# Varying a nanobody against a Rothia MazG-domain protein

A glutamate projects from a helix in the middle of an acidic surface, where serine, tyrosine and arginine side chains of a nanobody converge on it. It belongs to the target, the NTP pyrophosphohydrolase MazG putative catalytic core domain-containing protein from Rothia.

Target sequence: MLKNDDYVYDMRDDDYYPPHLVQKVADELRKFDELLEAGERDPQKIQARADEVTKNINTLADEFDEEDSEIETVARESIAETFYLILKEYGLEEDFDIEELIAERDW

Starting nanobody: QLQLVESGGGLVQAGGSLRLSCTASGSAYRMGWFRQGPGKEREFVASIRWDIGIKYYVDSVKGRFTISRDNAKNTLYLQMNSLKSEDTAVYYCAARSSRKAIKYNHWGKGTRVTVSS

Here is the predicted structure of the unmutated complex.
């Protein structure tokens, strides 16, 4: 599994993002990492977990807005990158298109 | 200071293709393309993390545009296929020079793309 600070690395140590909200995003991405760590390899189940995580991050976007922040370009890039790095850790990065994996995003 | 020079803009008919190039004078952490249509705000198009090659696209260009890089030439590319009138814009090459750069902090002067019907 990734280290805690490796989830959405580019959002960390940046005053623009509230640290508690960054950690909530990281905690959602960890759920995806935990599924793969547990040995799940069915593409449909992997996609379903990615959808769940992505939808939960959709709801966090409102919390960022309320605290004068935003899931903007750098944050979007960092979230997509974290999904890729998780897949790569288990040798799955060639089996998924990241844009399709996170297609349920509204960020 | 990192310098970015775009080329390859022009006039193209709808349904056509165009390839943009951006030559960088040095290293970057992430490079990408933004565009600004008439009377609109600048918008993100696509980006690539320079060392590992992970790509990210805005939904409106997914499947039509391909970002790529040539590390040996320090050159970023945008292959634009199936062009639509709404793709008409000035296209800017942009870079985050390091991980500590929290925004795209280096910008080219832009290259104009006009898509005619």
């Amino acid at each position: 599994m990734l280290k805690n600070d490796d989830y959405v690395y580019d959002m960390r140590d940046d005053d623009y993002y509230p640290p508690h909200l960054v950690q909530k995003v990281a905690d959602e991405l960890r759920k995806f990492d935990e599924l793969l760590e547990a040995g799940e390899r069915d593409p449909q189940k992997i996609q379903a977990r990615a959808d769940e995580v992505t939808k939960n991050i959709n709801t966090l976007a409102d919390e960022f807005d309320e605290e004068d922040s935003e899931i903007e370009t750098v944050a979007r890039e960092s979230i997509a990158e974290t999904f890729y790095l998780i897949l790569k850790e288990y040798g799955l990065e060639e089996d998924f298109d990241i844009e399709e994996l996170i297609a349920e995003r509204d960020w | 200071q990192l310098q970015l020079v775009e080329s390859g803009g022009g006039l193209v008919q709808a349904g056509g293709s165009l390839r943009l190039s951006c030559t960088a004078s040095g290293s970057a952490y992430r490079m990408g393309w933004f565009r600004q249509g008439p009377g609109k705000e600048r918008e993100f198009v696509a980006s690539i993390r320079w060392d590992i090659g992970i790509k990210y696209y805005v939904d409106s260009v997914k499947g039509r545009f391909t970002i790529s890089r040539d590390n040996a030439k320090n050159t970023l590319y945008l292959q634009m296929n199936s062009l639509k009138s709404e793709d008409t814009a000035v296209y800017y090459c942009a870079a985050r020079s390091s991980r500590k750069a929290i925004k795209y902090n280096h910008w080219g002067k832009g290259t104009r793309v006009t898509v005619s019907s």

That glutamate is target E77. Both chains are numbered sequentially, without an antibody numbering scheme, and every mutation is made in the binder's parent sequence, the best design so far. All structures and binding outcomes here are predicted, not measured.

## Round 1

Q: What does S47R do at the edge of CDR2?

A: The variant is predicted to bind far more weakly. S47 hydrogen-bonds to target E77, whereas the arginine variant has no reliable bound structure. Although the charge suits glutamate, the long side chain probably lacks room.

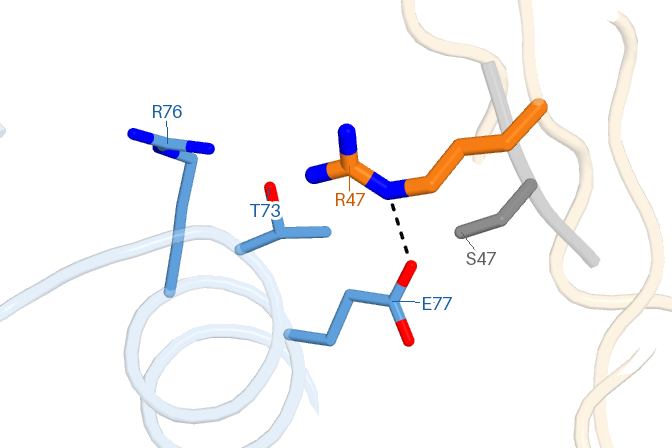
S47R beside target T73, R76 and E77, with the old side chain gray, the new one orange and target residues blue. Dashes in these pictures mark polar contacts in a single prediction; only those that persist from model to model count as bonds in the text.

## Round 2

Q: How does Y104T in CDR3 fare?

A: It is expected to reduce affinity sharply. Y104 lies against target E77 and hydrogen-bonds to it. Threonine's hydroxyl probably cannot reach as far, though the variant's placement is too uncertain to tell.

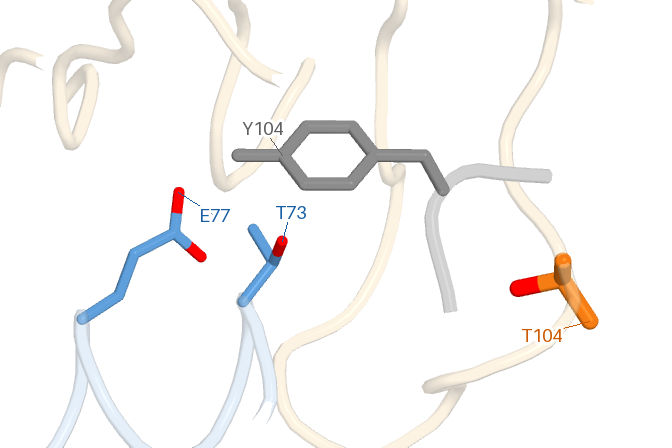
Y104T, laid onto the earlier design's pose, with target T73 and E77.

## Round 3

Q: What follows from Y29N in CDR1?

A: Much weaker binding is predicted. Y29 rests on target D10 and forms a hydrogen bond with it. No dependable complex emerges with asparagine, which may be too short to replace the ring and its hydroxyl.

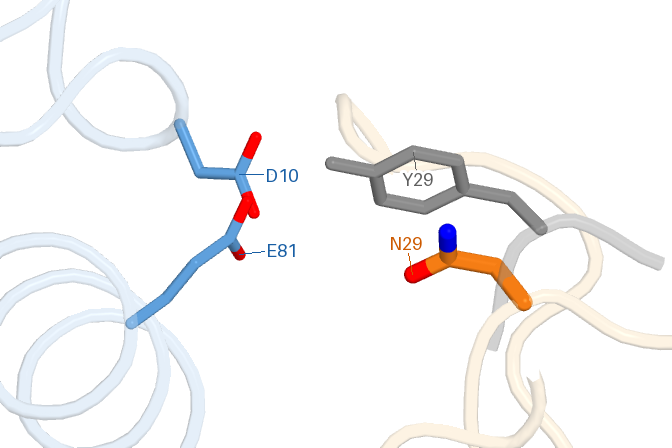
Y29N with target D10 and E81.

## Round 4

Q: What is the effect of R49S in CDR2?

A: This nanobody is predicted to bind far more weakly. R49 lies along target E81 and forms a salt bridge with it. Serine lacks both length and charge, which may be why the variant cannot be placed with confidence.

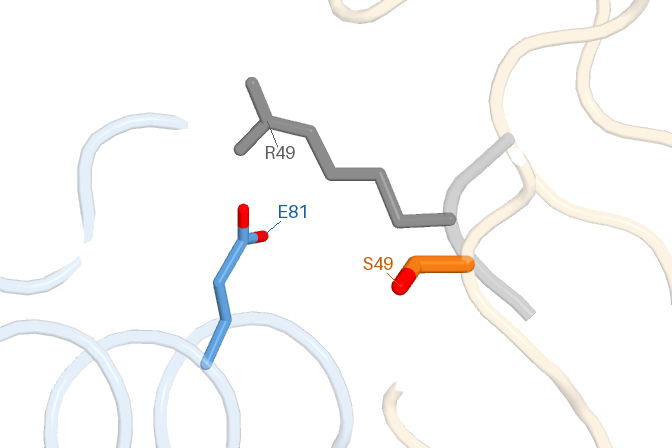
R49S with target E81.

## Round 5

Q: How does I102K in CDR3 compare with the starting sequence?

A: It is predicted to bind more tightly and becomes the parent sequence. Both isoleucine and lysine touch target D14. No new salt bridge appears, so the benefit may come from a general attraction to this acidic loop.

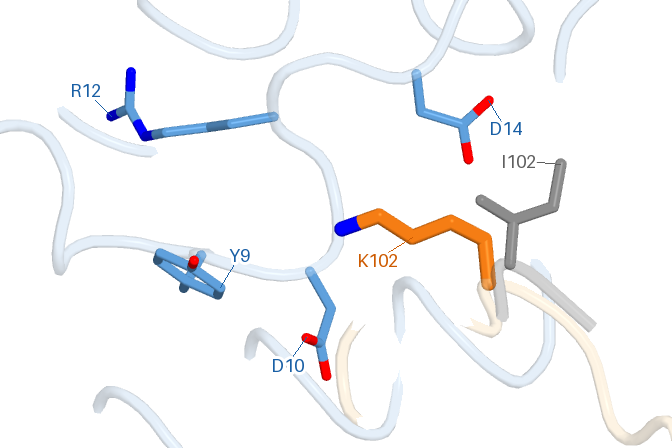
I102K with target Y9, D10, R12 and D14.

## Round 6

Q: What happens with R99H in CDR3?

A: Predicted affinity is about the same, and R99 stays. Histidine keeps arginine's contact with target Y9 and adds a hydrogen bond to it, apparently to little benefit.

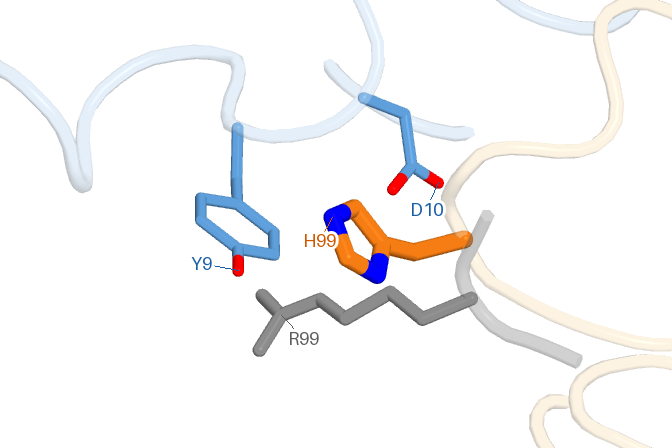
R99H with target Y9 and D10.

## Round 7

Q: What does I54F do in CDR2?

A: It is expected to enhance affinity greatly and joins I102K in the parent sequence. Isoleucine touches target E81 and Y84, while phenylalanine also reaches A80 and I98, suggesting that the ring fills a largely hydrophobic hollow between helices.

Elsewhere, binder F34 gains contact with target T73, and binder I52 with target Y84. Binder R30 trades a salt bridge to target E77 for one to D10, and binder Y56 leaves target R76.

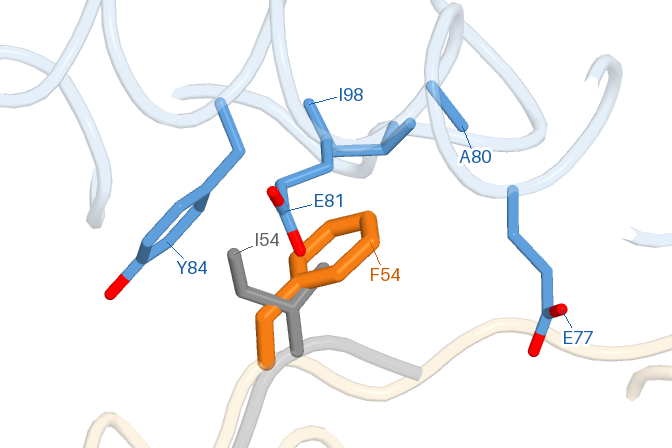
I54F with target E77, A80, E81, Y84 and I98.

## Round 8

Q: How does F54E fare at the same position?

A: Weaker binding is predicted, so F54 stays. Glutamate still touches target E81 and Y84 but loses A80 and I98, and nearby E81 probably repels it. Among other shifts, binder Y29 and R30 lose their polar bonds to target D10.

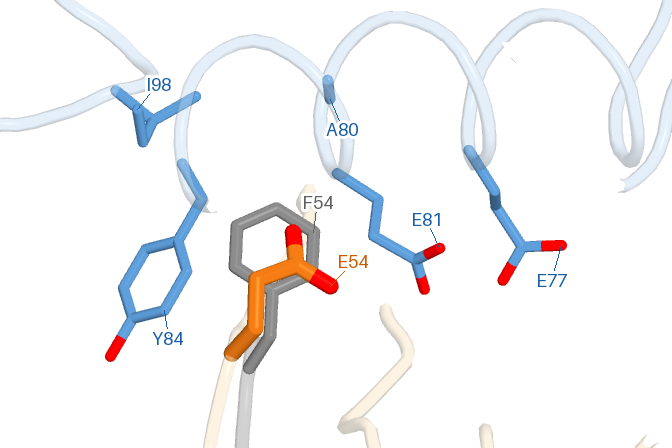
F54E with target E77, A80, E81, Y84 and I98.

## Round 9

Q: What follows from R96Y near the start of CDR3?

A: Expected affinity is essentially unchanged, and the mutation is not kept. Arginine's salt bridge to target D10 gives way to a tyrosine that only grazes D10 and V74. Rearrangements may compensate: binder R99 pairs with target D6, and binder K102 moves from target D14 to Y9 and D10.

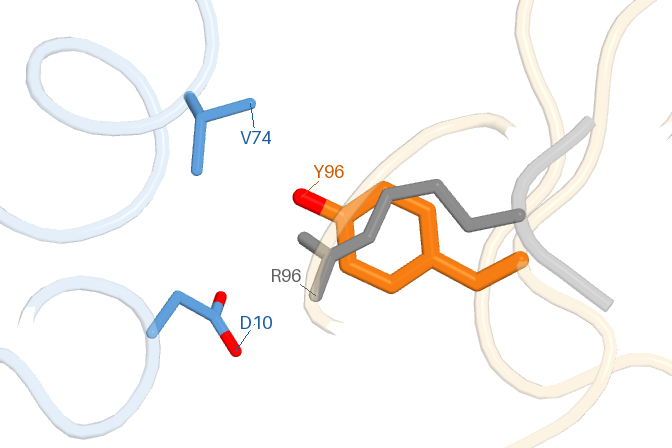
R96Y with target D10 and V74.

## Round 10

Q: And what does R96N do?

A: It is expected to reduce affinity, so R96 remains. The salt bridge to target D10 goes, and asparagine makes no lasting contact. Since tyrosine is tolerated without that bridge, side-chain bulk or compensation by neighbours may matter alongside charge.

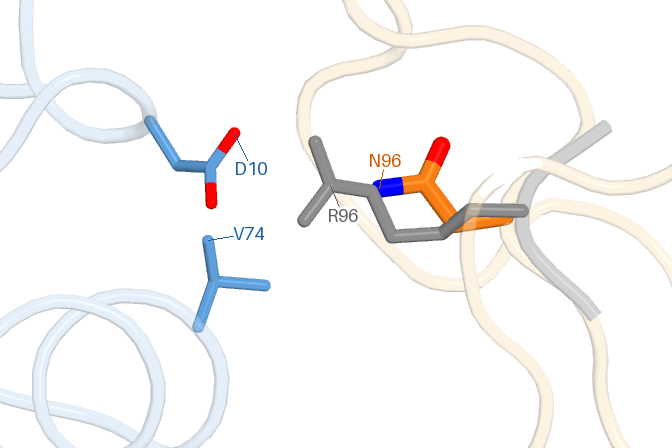
R96N with target D10 and V74.

## Round 11

Q: How does the parent sequence respond to S47K?

A: The variant is predicted to bind far more weakly. Serine's hydrogen bond to target E77 is removed, and no trustworthy bound arrangement results. Lysine and arginine fare alike here, suggesting that space matters more than complementary charge.

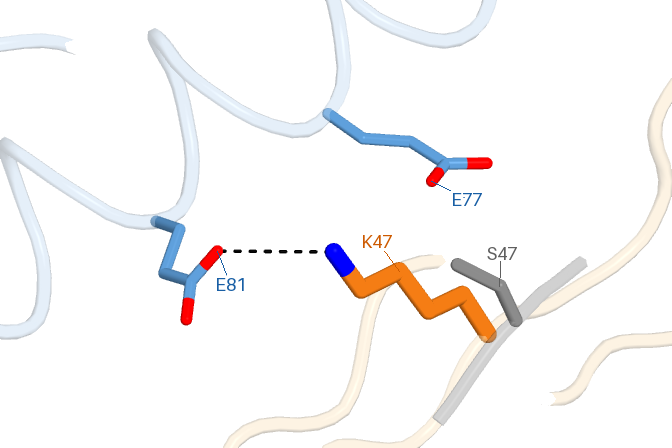
S47K with target E77 and E81.

## Round 12

Q: What is the effect of Y56H, on the strand following the CDR2 loop?

A: A large drop in affinity is expected. Y56 touches target A80 and E99 and hydrogen-bonds to R105. Histidine keeps A80 but hydrogen-bonds to E99 instead, so the smaller ring seems unable to span the same surface.

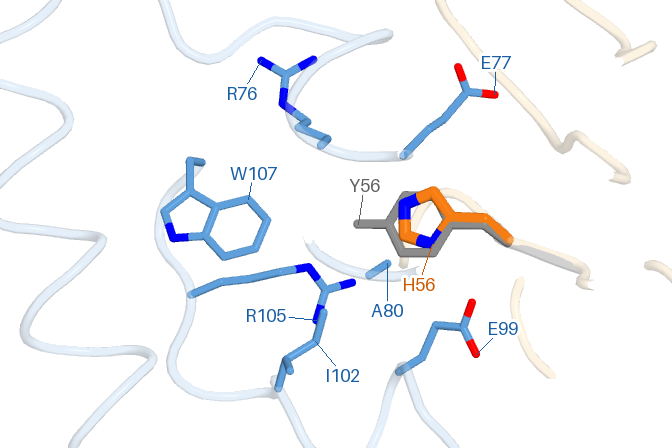
Y56H with target R76, E77, A80, E99, I102, R105 and W107.

## Round 13

Q: What happens with F54W?

A: The nanobody is predicted to bind more weakly, and F54 is retained. Tryptophan keeps target A80, E81 and Y84 but misses I98, while binder I52 loses target Y84. The larger ring probably fits the hollow less well.

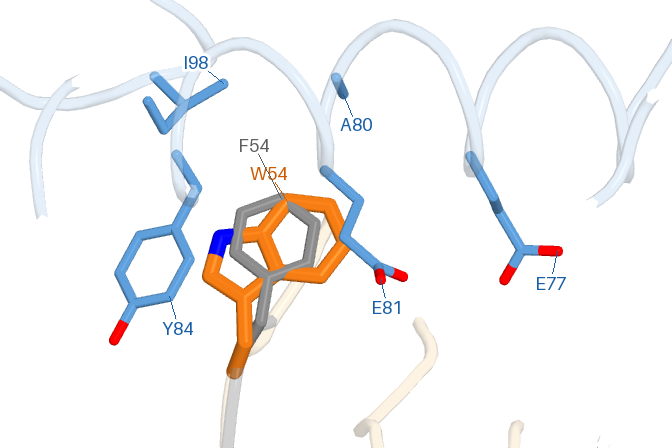
F54W with target E77, A80, E81, Y84 and I98.

## Round 14

Q: How does R99L fare?

A: It is predicted to bind about as tightly as the parent sequence, which stands. Leucine leans on target Y9 as arginine and histidine do, so this contact appears not to need a charge.

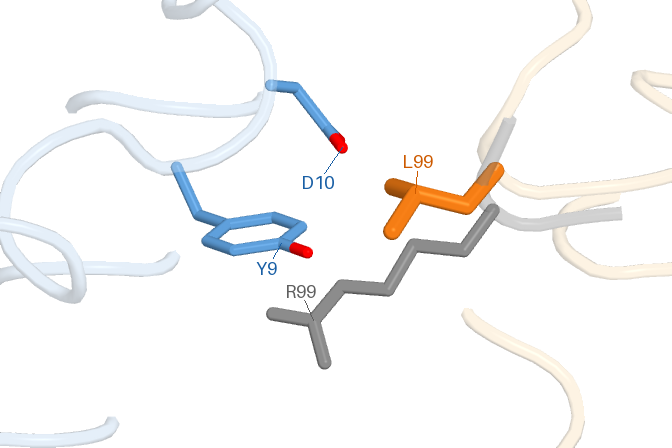
R99L with target Y9 and D10.

## Round 15

Q: What does Y29D do?

A: It is expected to reduce affinity and is dropped. Tyrosine's packing and hydrogen bond with target D10 vanish, and aspartate finds no stable partner, although binder R30 regains its salt bridge to target E77. As with asparagine, lost reach is a likely cause. The two mutations have different parent sequences, so their penalties are not directly comparable.

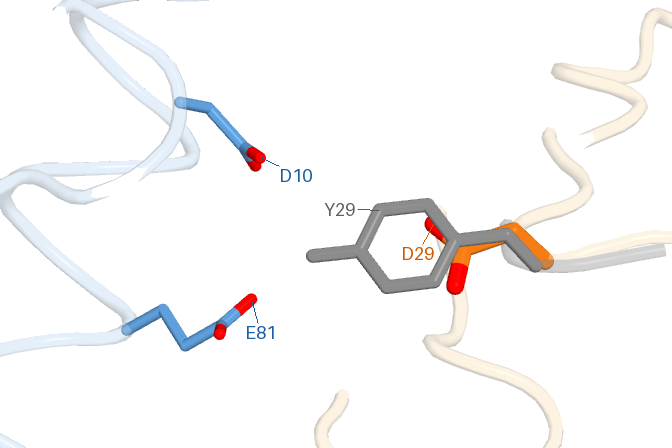
Y29D with target D10 and E81.

## Round 16

Q: What follows from K103R in CDR3?

A: Tighter binding is predicted, and the mutation is kept. Lysine only brushes target V74, whereas arginine forms a salt bridge with target D14. Both are positive, so the gain probably reflects the reach and geometry of the guanidinium group.

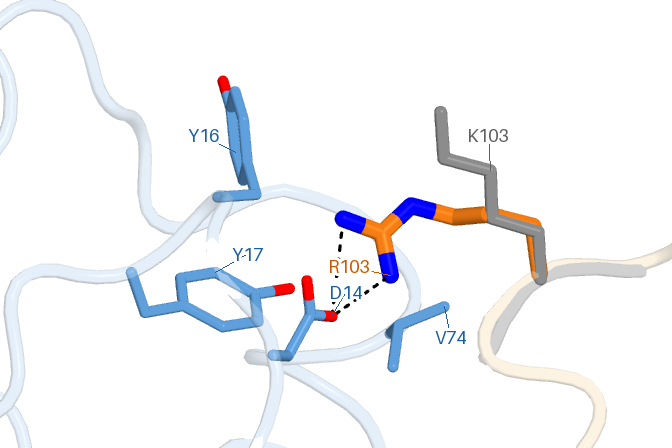
K103R with target D14, Y16, Y17 and V74.

## What this target wants

The best design carries I54F, I102K and K103R. It is predicted to bind far more tightly than the start, with a confidently modelled interface.

Final sequence: QLQLVESGGGLVQAGGSLRLSCTASGSAYRMGWFRQGPGKEREFVASIRWDIGFKYYVDSVKGRFTISRDNAKNTLYLQMNSLKSEDTAVYYCAARSSRKAKRYNHWGKGTRVTVSS

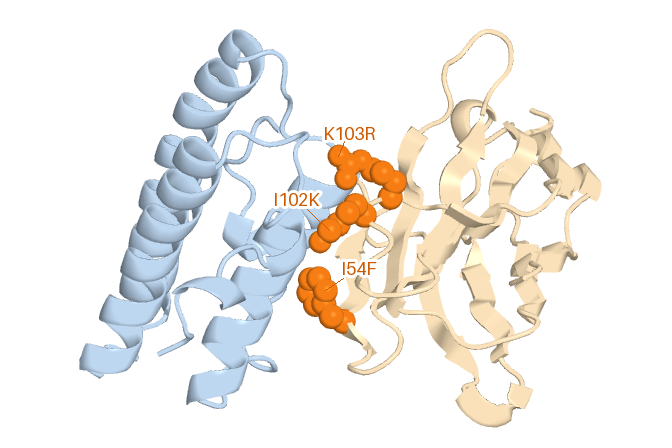
The final complex, with the target pale blue, the binder pale orange and side chains that differ from the start as orange spheres.

Along the target's central helix, the predictions favor a small hydrogen-bonding S47 and a long aromatic Y104 against target E77, with positive R49 against target E81. Phenylalanine is the best fit tried at binder position 54, reaching target A80, Y84 and I98. Tyrosines are preferred at binder positions 56 and 29, where they hydrogen-bond to target R105 and D10 respectively.

Near target D14, the predictions favor positive side chains, namely binder K102 and R103. Binder position 96 accepts arginine or tyrosine, and position 99 tolerates histidine or leucine. They disfavor long basic residues at 47, an acid or an oversized ring at 54, and shorter replacements at 29, 49, 56, 96 and 104. Even on this acidic surface, positive charge is expected to help only where the side chain fits.